Engineer: The target is a Nudix hydrolase domain-containing protein from Veronia: MQRFCLSPCKDYDPQMLDRAETATRLRGIKTPTSAAVIVPFVERQGELFILFTRRASHLKHHPNQISFPGGKVDPEDVDTFATALREMEEEIGVMTGRDSIFGTLPILPTVSGYHVTPVLAFVDSDYQPTINHQEVDCLFEVPLRQILDQRSWGSHQIQFKGKTYNLDAVHYQGHLIWGVTAQILRIFIHQMGFK

The starting binder is a nanobody: QVQLQESGGGLVQAGGSLRLSCAASGTTGIIGWMGWYRQAPGKERELVAGINRGGNTTYADSVKGRFTISRDNAKNTVYLQMNSLKPEDTAVYYCAVIVIVVGPGITAYLYWGQGTQVTVSS

Backbone model:
Amino acid sequence: MQRFCLSPCKDYDPQMLDRAETATRLRGIKTPTSAAVIVPFVERQGELFILFTRRASHLKHHPNQISFPGGKVDPEDVDTFATALREMEEEIGVMTGRDSIFGTLPILPTVSGYHVTPVLAFVDSDYQPTINHQEVDCLFEVPLRQILDQRSWGSHQIQFKGKTYNLDAVHYQGHLIWGVTAQILRIFIHQMGFK
Amino acid sequence: QVQLQESGGGLVQAGGSLRLSCAASGTTGIIGWMGWYRQAPGKERELVAGINRGGNTTYADSVKGRFTISRDNAKNTVYLQMNSLKPEDTAVYYCAVIVIVVGPGITAYLYWGQGTQVTVSS
Repeated sequence: MQRFCLSPCKDYDPQMLDRAETATRLRGIKTPTSAAVIVPFVERQGELFILFTRRASHLKHHPNQISFPGGKVDPEDVDTFATALREMEEEIGVMTGRDSIFGTLPILPTVSGYHVTPVLAFVDSDYQPTINHQEVDCLFEVPLRQILDQRSWGSHQIQFKGKTYNLDAVHYQGHLIWGVTAQILRIFIHQMGFK
Repeated sequence: QVQLQESGGGLVQAGGSLRLSCAASGTTGIIGWMGWYRQAPGKERELVAGINRGGNTTYADSVKGRFTISRDNAKNTVYLQMNSLKPEDTAVYYCAVIVIVVGPGITAYLYWGQGTQVTVSS
């Protein structure tokens, strides 16, 4: 499989990159942990939708945050594709094969010290989820047309280590998608040639 | 509407080569991703190769090193150069595209071609 980028892409928001770099340095992390997320695309009547999860409400950290299925690379994973597919099955019970993958996006650093590879994949329109409620509260689909609409985008202000960050965010039906998840959407749009 | 026309399929002996083409017409939208899928008799359709507008490519493991995907953005055409063909490459090959259409709103659509038969004899 062709690798996208060994280092975070410059096209990601510099504020997000700075926040992640700062967190990594303060924690003394020298070798970031590899991780993957899957960006699952579902076709509905010819139109594309993206599947998201909401983190379980009882979790100690980041409850109710919107994210893609994913996690750390396990020793048994042969690559980040395997990680992405395994994590989606574990979190929401959705199974798809490596042949459903159609691309990757540049690696992103996170404040938790991970280097995340986003994996783009198609999922059958009749998928049958089984939600692992220890990790995920629910899942929902967002039409790609909403993500492409500039009116859906705004800014989400956060404070981190005495510094104010204004990060890209998407609003959808009361959900707020921001941080790493929103940046993945931004880069996807850019690489499709839009903007 | 968007129309996809595949060409270049046919019968070839094992070890041979074919070049598939797929021309997209009927849109002024951005063709952000183009790809080739295949479906052998009694099997599910599978991705062979994909390419985005920026030129980044993805290949199925079974075809890496033998197949090359490319695109000509001026012609809205995607190509699949298939070398060192094997009988197991026998399938109907389908073109697929993701088109971003700008109108009152902005919408992304997935379109499929009609397919072209590739038969590799042993």

How does it sit on the target?

Analyst: Every structure and binding outcome here is computed, not measured. Numbering runs sequentially along each chain, with no antibody scheme. The binder's W33 in CDR1 and I98, I100 and I106 in CDR3 cover a hydrophobic target surface that includes F102, F122, L148, M192 and F194. In CDR2, N52 hydrogen-bonds to target Q191, while the framework meets target R98 and D99.

Engineer: Binder N56 in CDR2 only grazes target F4 and Q191. Does N56M compromise predicted recognition?

Analyst: Yes, severely. The variant has no reliable placement on the target, so its contacts can't explain the loss. Perhaps the longer, nonpolar methionine suits this spot poorly.

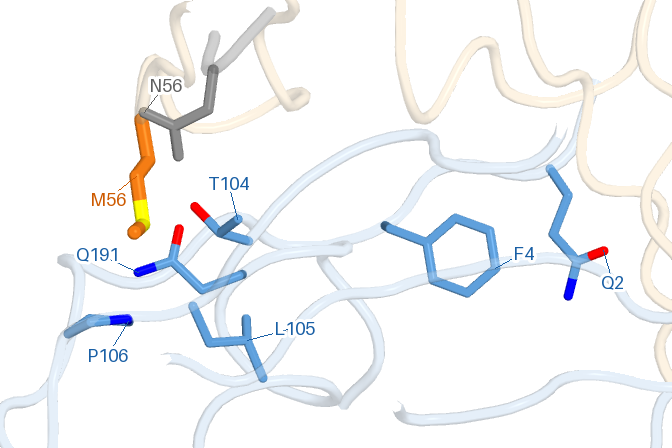
N56M beside target Q2, F4, T104, L105, P106 and Q191, with the old side chain gray, the new one orange and target residues blue. Throughout, dashed lines are the polar contacts of just the one model drawn; the text goes by what most predictions agree on, which may be fewer bonds.

Engineer: Binder G32 in CDR1 brushes target Q191 and M192, and Y109 in CDR3 brushes target G46 and E47. Is the variant with G32T and Y109F a stronger predicted binder than the parent sequence, our best so far?

Analyst: No, it is predicted to be far weaker, with no dependable binding arrangement. This variant alone can't tell us which change is responsible.

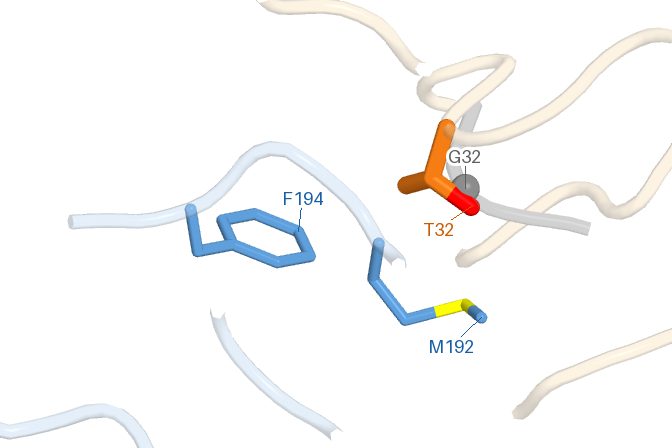
G32T, shown with target M192 and F194.

Engineer: Binder T58 in CDR2 rests against target F102 and G103. Will the target be bound less tightly after T58R?

Analyst: Yes, much less tightly in the prediction, and no convincing complex emerges. A long, charged arginine may not fit where the compact threonine sits.

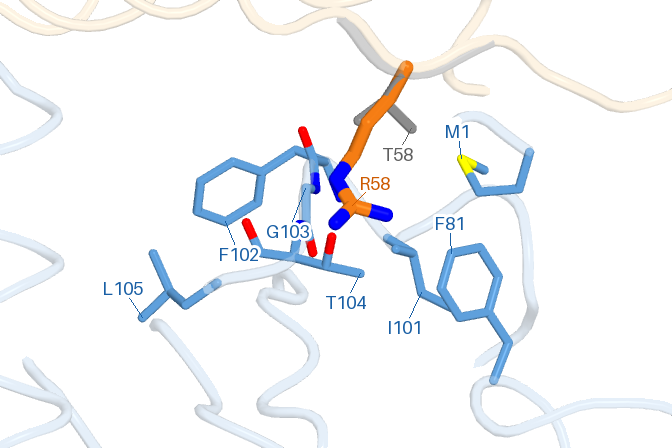
T58R laid onto the earlier design's pose, with target M1, F81 and I101 through L105.

Engineer: Would Y109F alone, at that light contact with target G46 and E47, hurt how this binder sticks?

Analyst: Yes, it's predicted to hurt badly, leaving the binder's position uncertain. Only a hydroxyl is removed, and the contacts don't explain why that matters so much. This change could account for the earlier paired loss, so the effect of G32T remains unknown.

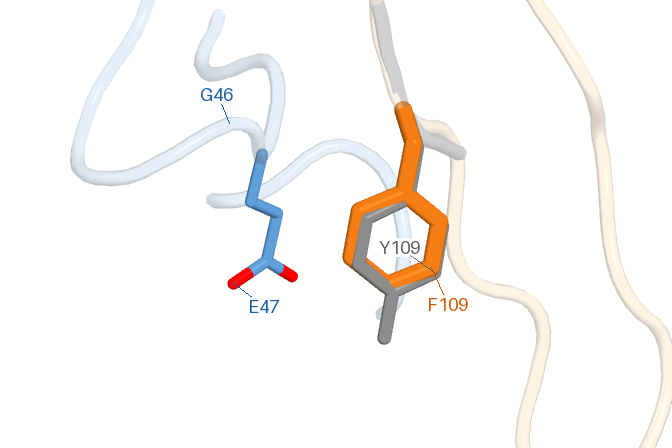
Y109F laid onto the earlier design's pose, with target G46 and E47.

Engineer: Suppose the parent sequence acquires G32D, near target Q191 and M192, and N56G, near target F4 and Q191. Which direction would binding move?

Analyst: Sharply downward, most likely, with no trustworthy pose predicted. One change adds a charge near a hydrophobic surface and the other may loosen CDR2, but their effects can't be separated.

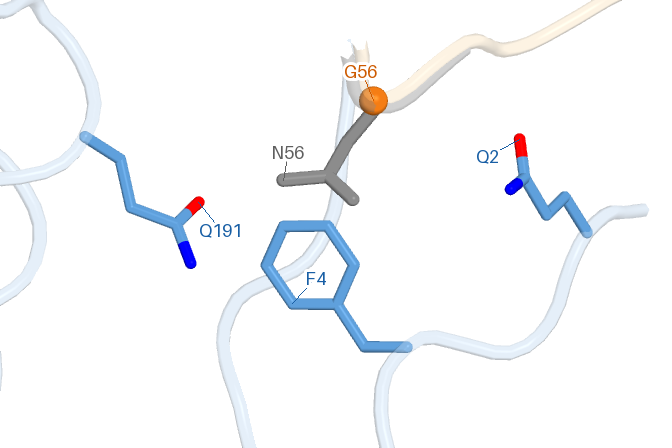
N56G laid onto the earlier design's pose, with target Q2, F4 and Q191.

Engineer: Back at binder T58, against target F102 and G103, does T58E compromise recognition?

Analyst: Yes, predicted recognition is heavily compromised, and the binder finds no settled position. Since both charges lose here, I infer that the site prefers a short, uncharged side chain.

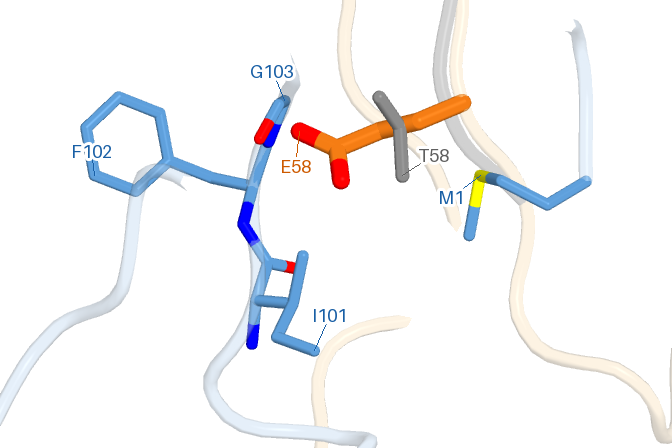
T58E laid onto the earlier design's pose, with target M1, I101, F102 and G103.

Engineer: Binder W33 lies against target F102 and M192, while its neighbor G32 skims target Q191 and M192. Is the variant with G32W and W33P a stronger binder than the parent sequence?

Analyst: No, it is expected to be far weaker, and it can't be placed with confidence. Proline removes an aromatic contact and restricts the backbone, while tryptophan adds bulk where there was none. Either could disrupt CDR1.

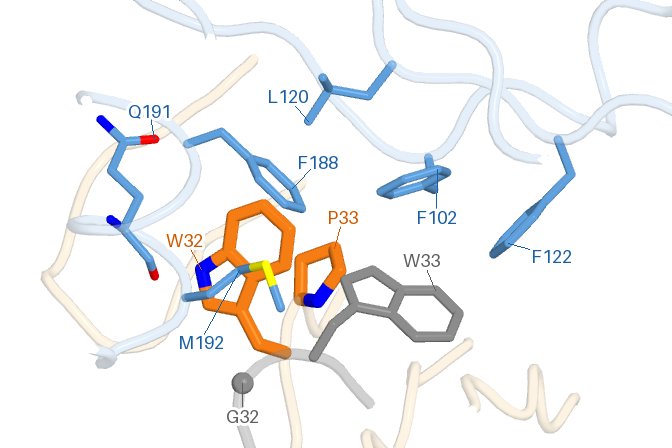
G32W and W33P, with target F102, L120, F122, F188, Q191 and M192.

Engineer: In CDR3, T107 contacts target E47 and R145. Binder L110 touches target E43, L48 and F122, and shares a backbone hydrogen bond with target G46. Will the target be bound less tightly after T107I and L110F?

Analyst: Yes, far less tightly, as modelled, with no clear docking arrangement. Losing threonine's hydroxyl beside charged residues or crowding in a phenyl ring might be responsible, but neither change is isolated.

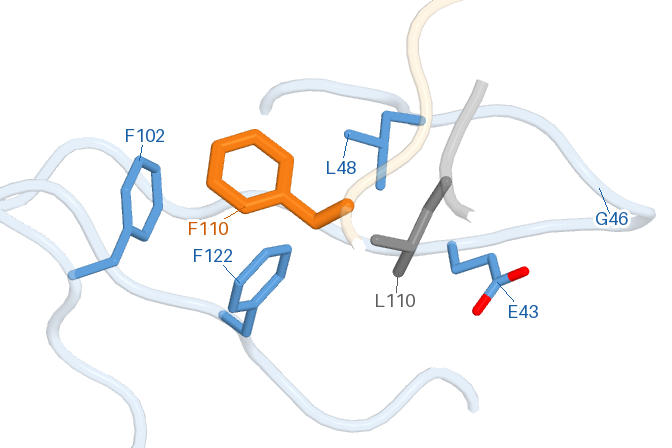
L110F, with target E43, G46, L48, F102 and F122.

Engineer: Binder G54 in CDR2 makes only glancing contact with target Q191. Would G54N hurt how the binder sticks?

Analyst: Yes, it's predicted to hurt, so the starting design remains the parent sequence. The asparagine hydrogen-bonds to the backbone of target H190 and leans on Q191. The framework gains hydrogen bonds to target D99 and I101, but binder I30 loses target G193 and F194, and binder E46 loses target D99. Those losses, or the loss of glycine's backbone freedom, may outweigh the new bonds.

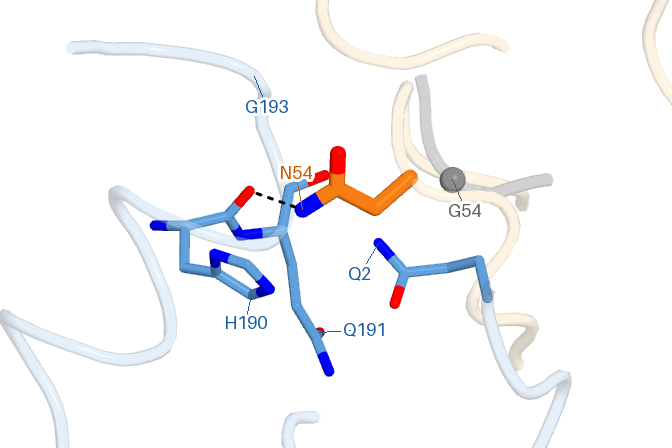
G54N, with target Q2, H190, Q191 and G193.

Engineer: In CDR3, P104 has no lasting target contact, while L110 meets target E43, G46, L48 and F122. If the parent sequence acquires P104A and L110R, which way would binding move?

Analyst: Upward, in the prediction, and both changes are carried forward. The pose shifts. Binder A104 just reaches target R145. Binder R110 keeps target F122, gives up leucine's other contacts and hydrogen-bonds to the backbone of target D99. Binder Y37 gains target D99 and I101, while binder I30 and E46 lose their contacts. Arginine's long stem may preserve nonpolar contact while its tip reaches a carbonyl, though removing proline could also help by relaxing the loop.

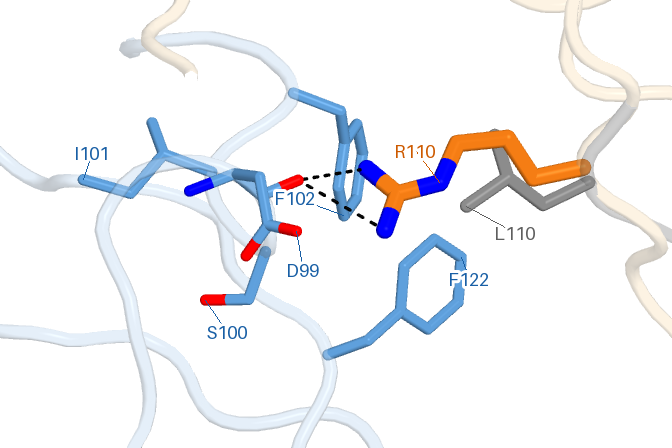
L110R, with the old binder laid onto the new pose and target D99, S100, I101, F102 and F122 drawn.

Engineer: In this parent sequence, W33 nestles against target F102, L120, F188 and M192. Does W33F compromise recognition?

Analyst: No, predicted recognition improves, and the change is kept. Phenylalanine retains only target F102. Elsewhere, binder R45 gains a salt bridge to target D99, and binder N52 sits less closely against target Q191. A smaller aromatic ring may let the whole binder seat better despite touching less itself.

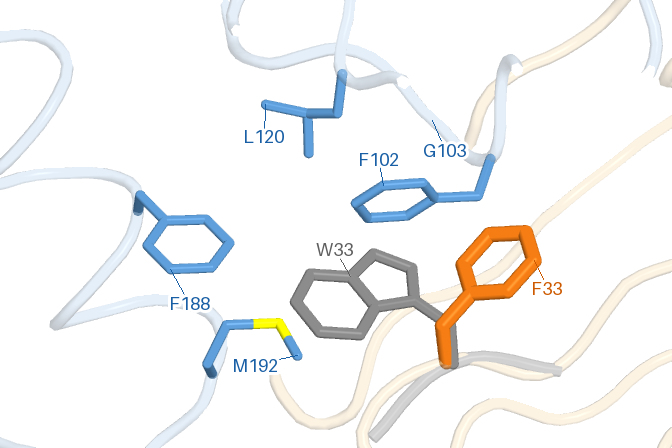
W33F, with target F102, G103, L120, F188 and M192.

Engineer: Binder R53 in CDR2 hydrogen-bonds to the backbone of target M192. Is the R53S variant a stronger binder than the parent sequence?

Analyst: No, it is predicted to be about equivalent, so R53 stays. The bond to target M192 persists with serine, and binder N56 gains one to target Q191. Arginine's length and charge seem dispensable here.

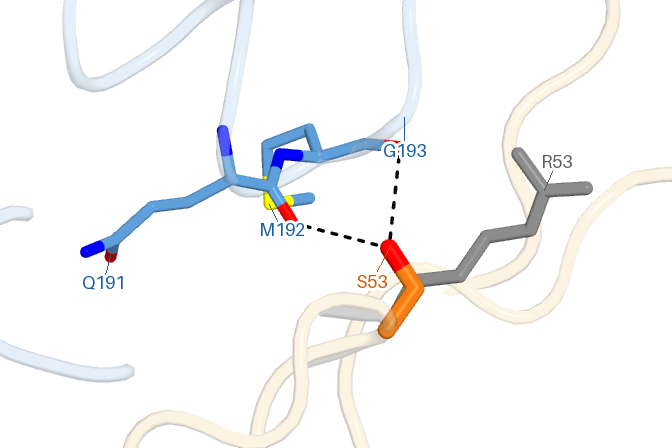
R53S, with target Q191, M192 and G193.

Engineer: Binder I98 in CDR3 presses against target F102 and F122. Will the target be bound less tightly after I98W?

Analyst: Yes, computed binding falls steeply, and no credible pose remains. Isoleucine probably fills a snug space by those rings that can't accommodate tryptophan.

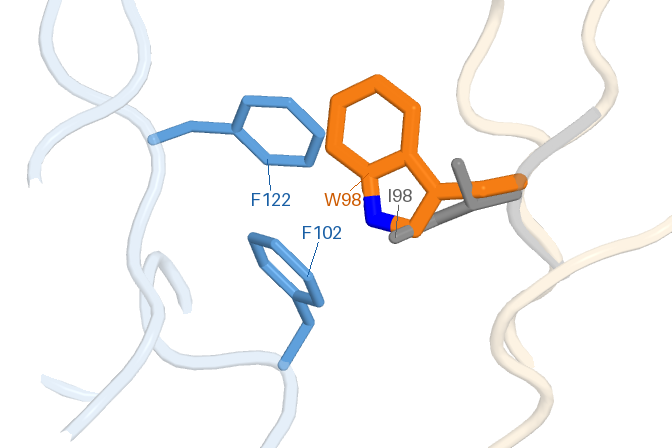
I98W laid onto the earlier design's pose, with target F102 and F122.

Engineer: Binder N52 in CDR2 hydrogen-bonds to target Q191. Would N52L hurt how the binder sticks?

Analyst: No, it's actually expected to help, and it joins the parent sequence. Leucine rests against target Q191, which now hydrogen-bonds to the backbone of binder R53 and G55. Binder N56 also gains contact with target P106. Leucine likely suits the nonpolar surroundings while the loop's backbone takes over the polar role.

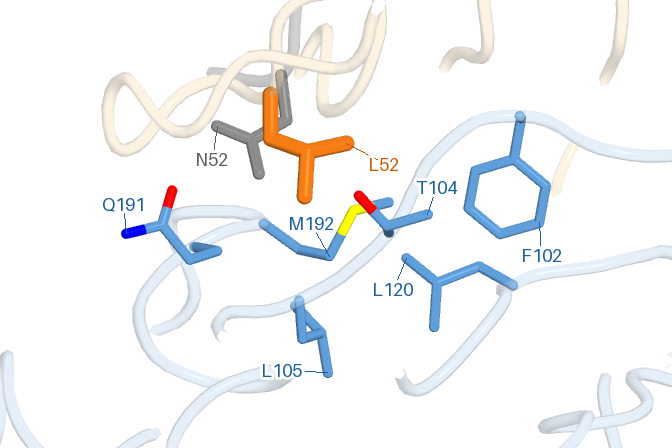
N52L, with target F102, T104, L105, L120, Q191 and M192.

Engineer: Binder V102 in CDR3 has no consistent target contact. If the parent sequence acquires V102Y, where would binding move?

Analyst: Probably nowhere; the prediction stays about flat, so valine remains. Tyrosine lies along target K195 and hydrogen-bonds to its backbone, and binder I30 also reaches that lysine. However, binder R53 loses close contact with target M192, as does binder A108 with target L48. The gains and losses may cancel.

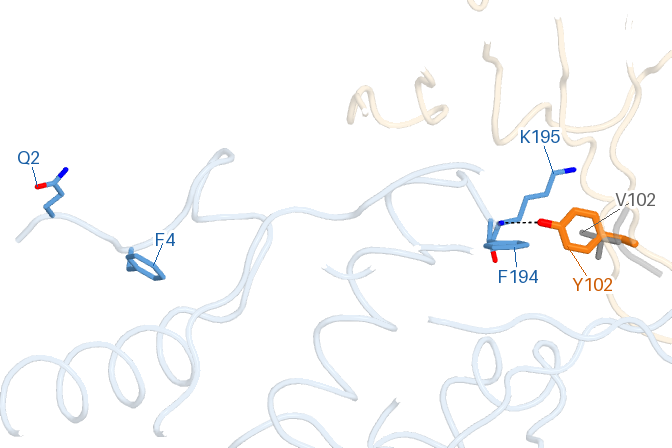
V102Y, with target Q2, F4, F194 and K195.

Engineer: Which design comes out best overall?

Analyst: The one carrying W33F, N52L, P104A and L110R. It is predicted to bind far better than the start, with a confidently modelled interface: QVQLQESGGGLVQAGGSLRLSCAASGTTGIIGFMGWYRQAPGKERELVAGILRGGNTTYADSVKGRFTISRDNAKNTVYLQMNSLKPEDTAVYYCAVIVIVVGAGITAYRYWGQGTQVTVSS

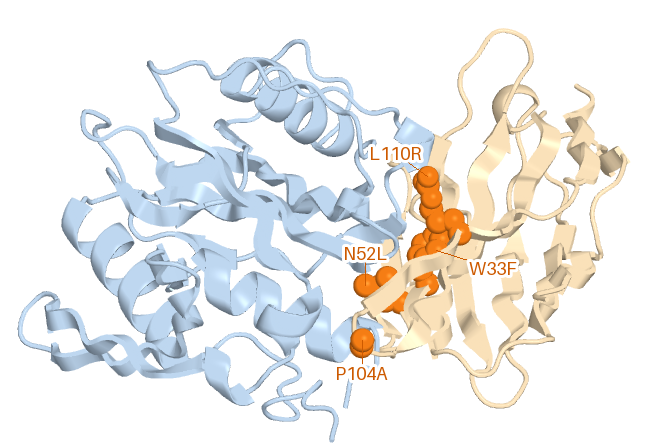
The whole final complex, with the target pale blue, the binder pale orange and side chains that differ from the start as orange spheres.

Engineer: What does this target want from a binder?

Analyst: The predictions favor moderately sized hydrophobic side chains at the center. Binder F33, L47 and I98 cover target F102, and binder I98 also meets target F122. Binder I100 and I106 extend that cover to target L148, M192 and F194.

Around that center, they favor leucine at binder position 52, with the CDR2 backbone hydrogen-bonding to target Q191. The binder's small, polar N56 and T58 bond to target T104, and its framework R45 and E46 form salt bridges with target D99 and R98, respectively. Binder R110, against target F122, is supported only as a pair with A104.

They argue against tryptophan at binder position 98, long charged residues at 58, methionine at 56, asparagine at 54 and removing the Y109 hydroxyl, although all but the first are judged only in the starting design. Binder G32 is safest left alone, since it changes only within losing pairs. An added hydrogen bond doesn't guarantee better predicted binding, so each change is best judged by how the whole interface responds.